Reshaping a minibinder for a bacterial DUF4242 protein

The target is a bacterial DUF4242 domain-containing protein. Its binding site combines hydrophobic side chains on strands with a more mixed surface of helices and loops. Every structure and binding outcome here is computed, and none has been measured.

Target sequence: MAHVLAKLRGARLVDVKAQLDKDAASHADQGMYLEHLWQNAEDPAEVLFLFQVTDLDHCRQLVKKNHAQARRQDPAVSLPEMIFLEGL

The starting binder, a helical miniprotein of 89 residues: SEEEEMKIRREMIKLYNKLKKRFRKLEKQLRKLKKEGKENSKEYKKIKKKAAKVQEVLVQFFLVFFFLGPGSPQALRVIKAAAEVLANN

Computed backbone of the complex, before any changes:
Amino acid sequence: MAHVLAKLRGARLVDVKAQLDKDAASHADQGMYLEHLWQNAEDPAEVLFLFQVTDLDHCRQLVKKNHAQARRQDPAVSLPEMIFLEGL
Amino acid sequence: SEEEEMKIRREMIKLYNKLKKRFRKLEKQLRKLKKEGKENSKEYKKIKKKAAKVQEVLVQFFLVFFFLGPGSPQALRVIKAAAEVLANN
């Protein structure tokens, strides 16, 4: 089962939860389903969330496109770290 | 359309940069007040509330930007939210 782990710095857990809940239907349309949401116990400014993804290549290409386009407009833009995970 | 999507993307980047700059300014003000021992003041609480509103919209940009993209209905909602926060904070 494929997953994406996202790491977002400078965000509060409550804000991330509210937004992920609000957009859940749209995430599902892209084959993305939130499984876990955490705050780093040793660094409260870091929020992590785990999506199960039905199509890892689609998710990877979507993120790559959006990040590349953002960087084209602003090369110094700060974007979330994304880790694409495959399982057995 | 691709042209319409690109215009939305440029607007989102502009607003993101403004929000980021506003948030950094508000954080600097909070750090200064904290160093002055004013963490419980009305001024500190007011600025913290403004920073929280800006941060909420920044989170919307991060999540919409890298999962849904500028062609989604959420992009216009985030643009509207950003404009409102920048006008009021």
């Amino acid at each position: 089962m494929a997953h994406v782990l996202a790491k977002l710095r400078g965000a509060r857990l409550v804000d991330v939860k509210a937004q992920l809940d609000k957009d859940a239907a749209s995430h599902a349309d892209q084959g993305m389903y939130l499984e876990h949401l955490w705050q780093n116990a040793e660094d409260p400014a870091e929020v992590l969330f785990l999506f199960q993804v039905t199509d890892l290549d689609h998710c990877r290409q979507l993120v790559k496109k959006n990040h590349a386009q953002a960087r084209r407009q602003d090369p110094a833009v700060s974007l979330p770290e994304m880790i694409f995970l495959e399982g057995l | 359309s691709e042209e319409e999507e690109m215009k939305i993307r440029r607007e989102m980047i502009k607003l993101y940069n403004k929000l980021k700059k506003r948030f950094r300014k508000l954080e600097k003000q909070l750090r200064k007040l904290k160093k002055e021992g004013k963490e419980n003041s009305k001024e500190y609480k007011k600025i913290k509330k403004k920073a929280a509103k800006v941060q909420e919209v920044l989170v919307q940009f991060f999540l919409v930007f890298f999962f849904l993209g500028p062609g989604s209905p959420q992009a216009l909602r985030v643009i509207k939210a950003a404009a409102e926060v920048l006008a009021n904070n």

Binder helix 1 lies against the target around Gln69 to Ser78, helix 2 reaches the strands, and helix 3 sits near target Asp23 and Ser26. All mutations are in the binder. Each round starts from the running best, and only improvements carry forward.

Round 1 pairs p.Asn17Arg with p.Ala52Asn, which together are predicted to favor complex formation relative to the start. On helix 1, Asn17 only grazes target Asp74, whereas arginine rests against it and brings a complementary charge. On helix 2, Asn52 makes fuller contact with target Arg12 than alanine does. Either could account for the gain, and both carry forward.

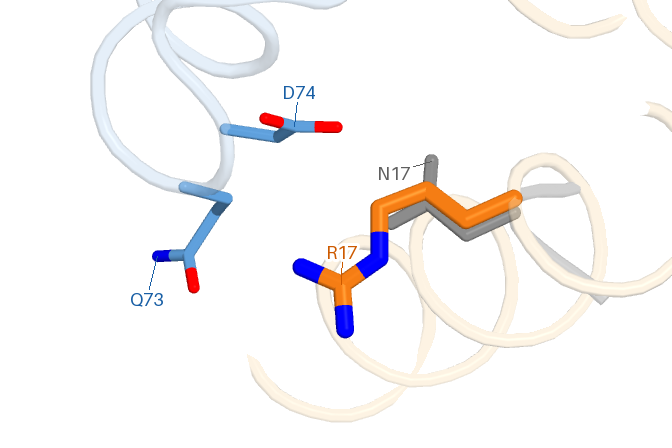
The p.Asn17Arg mutation, with the old side chain in gray, the new one in orange, and target Gln73 and Asp74 in blue. Dashes in these pictures mark polar contacts in a single prediction; the text goes by what most predictions agree on, which may be fewer bonds.

In round 2, should the binder carry p.Lys20Arg, its predicted affinity holds steady. In the running best, Lys20 of helix 1 merely brushes target Ser78, and arginine only skims the target loop from Ala76 to Ser78. The charge is unchanged and the contact remains marginal, so lysine stays.

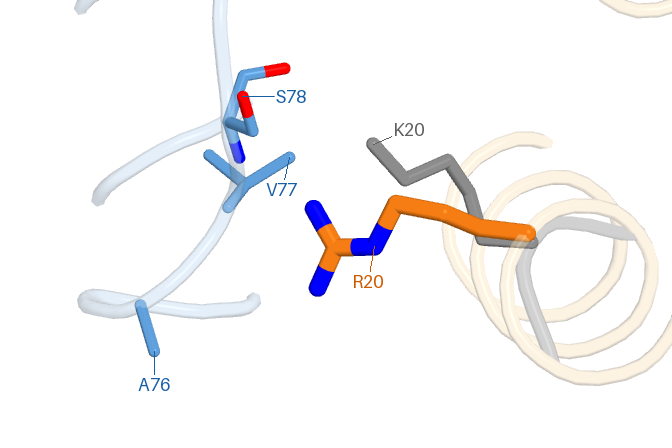
The p.Lys20Arg mutation beside target Ala76, Val77 and Ser78.

Round 3's p.Glu56Ala variant is a keeper, predicted to bind better. Both side chains sit against target Asp15 from helix 2, but glutamate puts one negative charge beside another. Alanine probably helps by relieving that repulsion while preserving the contact.

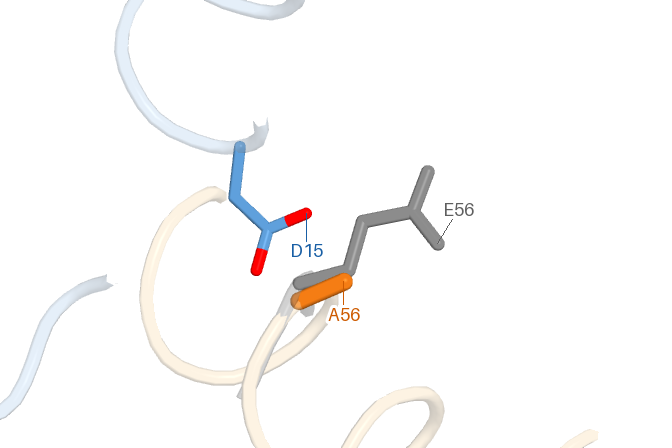
The p.Glu56Ala mutation beside target Asp15.

In round 4, p.Arg9Leu is computed to be favorable for binding. Arg9 on helix 1 hydrogen-bonds to target Asn66 and Gln69, while leucine gives up those bonds and lies against Gln69 and Gln73. Nonpolar contact along the glutamine side chains may be worth more here, and leucine also removes a positive charge that sits near target Lys65 in the starting model. Leu9 is kept.

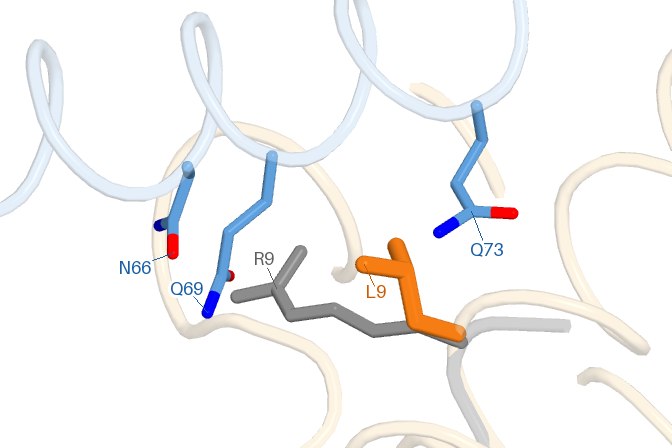
The p.Arg9Leu mutation with target Asn66, Gln69 and Gln73.

Round 5 combines p.Ala56Arg and p.Gln74Leu, which in the model seem to disfavor complex formation relative to the running best. Arg56 still touches target Asp15 but approaches the like charge of target Arg12. On helix 3, Leu74 trades a hydrogen bond to target Ser26 for greasy contact with polar Asp23 and Ser26. Either change could be costly, and neither is kept.

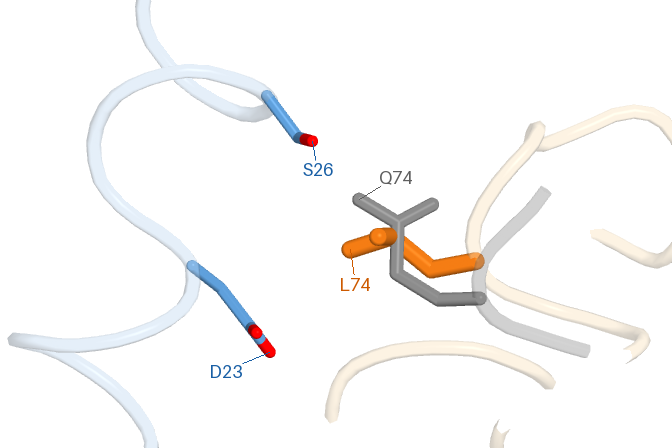
The p.Gln74Leu mutation with target Asp23 and Ser26.

In round 6, with p.Gln74Gly alone, affinity is expected to hold steady. Glycine loses the hydrogen bond to target Ser26 and makes no lasting contact. That bond therefore looks dispensable, and its loss alone is unlikely to explain the previous round. Gln74 stays.

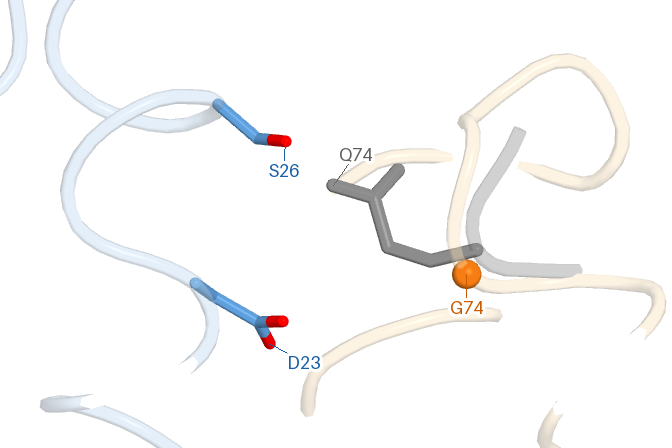
The p.Gln74Gly mutation with target Asp23 and Ser26.

Round 7's variant, p.Ala56Lys with p.Phe62Ile, shows no gain and no loss in predicted binding. Lysine touches target Asp15 as alanine does, without forming a salt bridge. Further along helix 2, isoleucine retains phenylalanine's contacts with target Leu8 and Pro80. The ring seems unnecessary, although the two mutations could be offsetting each other. Neither carries forward.

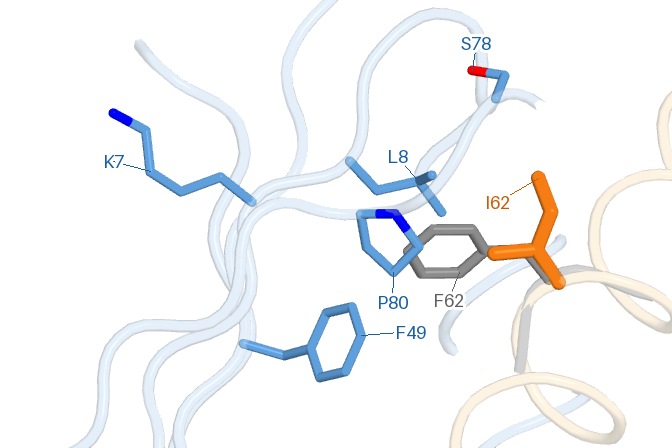
The p.Phe62Ile mutation among target Lys7, Leu8, Phe49, Ser78 and Pro80.

In round 8, p.Arg77Tyr is predicted to be neutral for binding. Arg77 on helix 3 forms a salt bridge with target Asp23 but also lies against the positively charged target Lys22. Tyrosine holds on to neither, so an attraction and a repulsion may be disappearing together. Arginine stays.

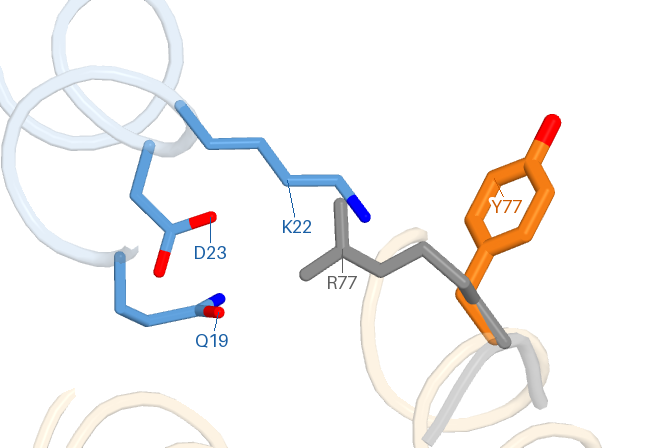
The p.Arg77Tyr mutation near target Gln19, Lys22 and Asp23.

Round 9's p.Phe66Ala variant is kept, with better modelled binding. Removing this helix 2 ring gives up contact with target His67 and Leu79, while the backbone hydrogen bond to target Asn66 and the contact with Pro80 survive. The binder's neighboring Phe65 now settles against target Val77 and Leu79, suggesting that the smaller residue lets this loop fit more comfortably.

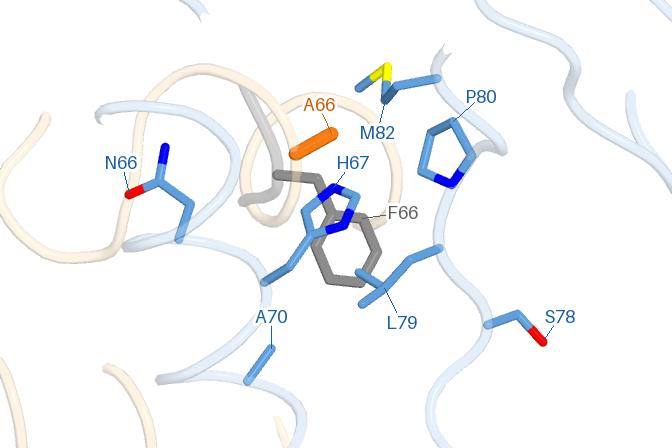
The p.Phe66Ala mutation among target Asn66, His67, Ala70, Ser78, Leu79, Pro80 and Met82.

In round 10, should the binder carry p.Arg10Met, its computed affinity stays level. Either side chain only grazes target Gln73 from helix 1, so charge probably matters little at this peripheral position. Arg10 remains.

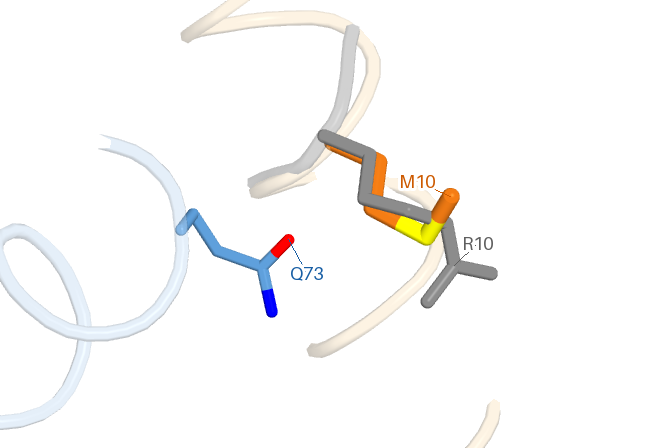
The p.Arg10Met mutation beside target Gln73.

Round 11's p.Arg77Ala variant brings neither gain nor loss in predicted binding. In the current running best, Arg77 no longer has a persistent target contact, and alanine has none either. As with tyrosine, the position appears to contribute little, and it is left unchanged.

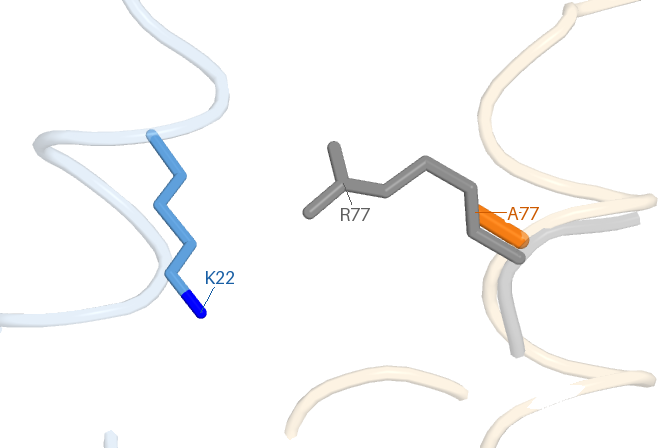
The p.Arg77Ala mutation near target Lys22.

In round 12, p.Tyr16Glu plus p.Leu68Met is computed to be neutral for binding. On helix 1, glutamate reproduces tyrosine's contact with target Val77 and its hydrogen bonds to Ser78. On helix 2, methionine keeps leucine's contact with target Ser26 but loses Asp23 and His27. New contacts elsewhere, including a hydrogen bond from binder Lys20 to the backbone of target Ala76, may compensate. The pair is set aside.

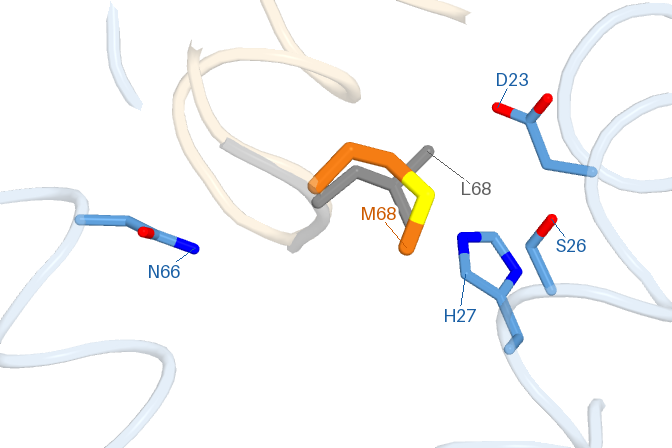
The p.Leu68Met mutation with target Asp23, Ser26, His27 and Asn66.

In round 13, p.Leu63Met seems to leave modelled complex formation unaffected relative to the running best. Both residues reach from helix 2 to target Gln19, Leu20 and Phe49, consistent with a swap between hydrophobic side chains of similar size. Leu63 stays.

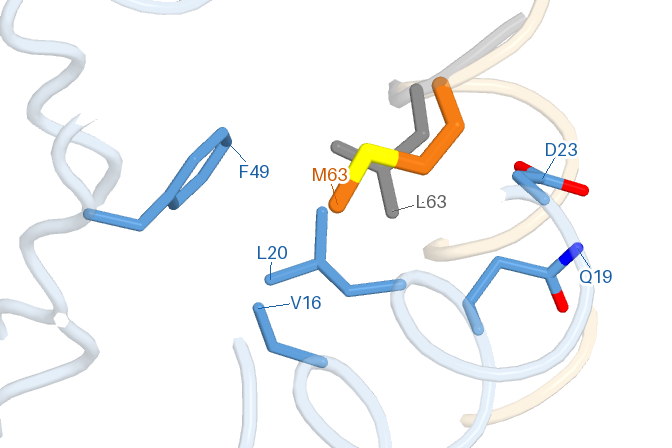
The p.Leu63Met mutation among target Val16, Gln19, Leu20, Asp23 and Phe49.

In round 14, should the binder carry p.Phe62Ala, its affinity is predicted to rise. Phenylalanine here touches target Leu8 and Ser78, whereas alanine keeps only Leu8, so the contacts do not explain the gain. Relief of crowding is possible, and the earlier isoleucine, tested alongside another mutation, may still be too bulky to provide it. Ala62 carries forward.

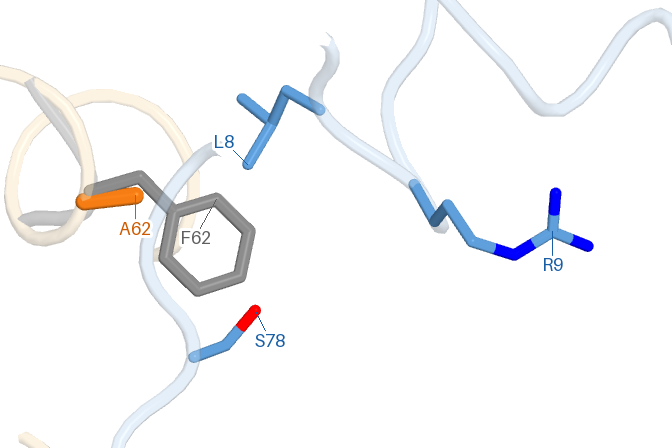
The p.Phe62Ala mutation with target Leu8, Arg9 and Ser78.

Round 15's p.Phe67Gln variant is dropped, as it is predicted to bind far worse. Phe67 on helix 2 nestles among target Met32, Phe49, Phe51, Val63 and Met82. Glutamine retains only Phe51 from that group and gains contact with target His27, including a hydrogen bond. That polar interaction is apparently poor compensation for pulling an aromatic ring out of a hydrophobic pocket.

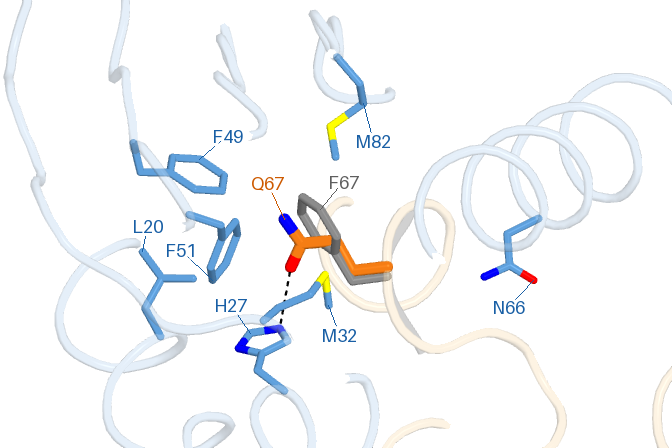
The p.Phe67Gln mutation among target Leu20, His27, Met32, Phe49, Phe51, Asn66 and Met82.

In round 16, p.Tyr16Pro is neutral for predicted binding. Proline loses tyrosine's contact with target Val77 and its hydrogen bond to the Ser78 backbone, and it generally strains a helix. New contacts from binder Ile13 to target Ala70, and from binder Val59 and Leu63 to target Leu8, may make up the difference. Tyr16 stays.

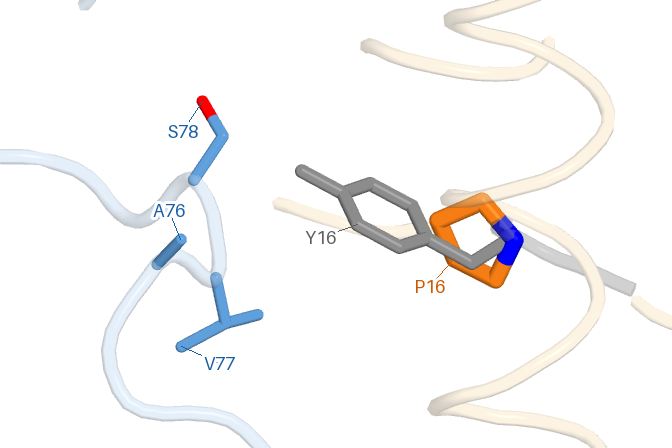
The p.Tyr16Pro mutation beside target Ala76, Val77 and Ser78.

The overall best is the round 14 design, which carries p.Arg9Leu, p.Asn17Arg, p.Ala52Asn, p.Glu56Ala, p.Phe62Ala and p.Phe66Ala. It is predicted to bind far better than the start, and its interface is modelled with confidence.

Final sequence: SEEEEMKILREMIKLYRKLKKRFRKLEKQLRKLKKEGKENSKEYKKIKKKANKVQAVLVQFALVFAFLGPGSPQALRVIKAAAEVLANN

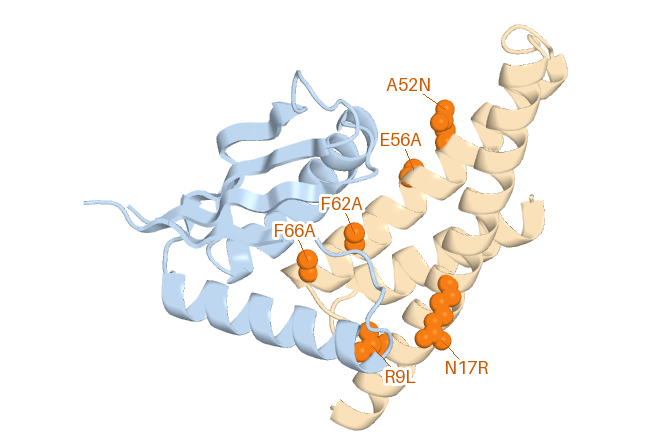
The whole final complex, with the target in pale blue, the binder in pale orange, and side chains that differ from the start as orange spheres.

For this target, the predictions favor an interface built around binder helix 2, with a large hydrophobic side chain, Phe67, in the pocket around target Phe49 and Phe51. Binder Val59, Phe65 and leucine or methionine at 63 supply the surrounding nonpolar contact. Positions 62 and 66 do better with alanine than with phenylalanine, so more bulk is not automatically useful. Alanine also suits position 56, near both Asp15 and Arg12 of the target.

Away from the pocket, the predictions favor binder Leu9 against the target's glutamines and, as a pair, binder Arg17 and Asn52. In the final model, Arg17 forms a salt bridge with target Asp74 and Asn52 rests on target Arg12. Binder positions 10, 16, 20 and 77 tolerate the replacements tried without benefiting. The predictions argue against a polar residue like glutamine at 67, an acid at 56, the combination of Arg56 with Leu74, and bulky rings at 62 and 66.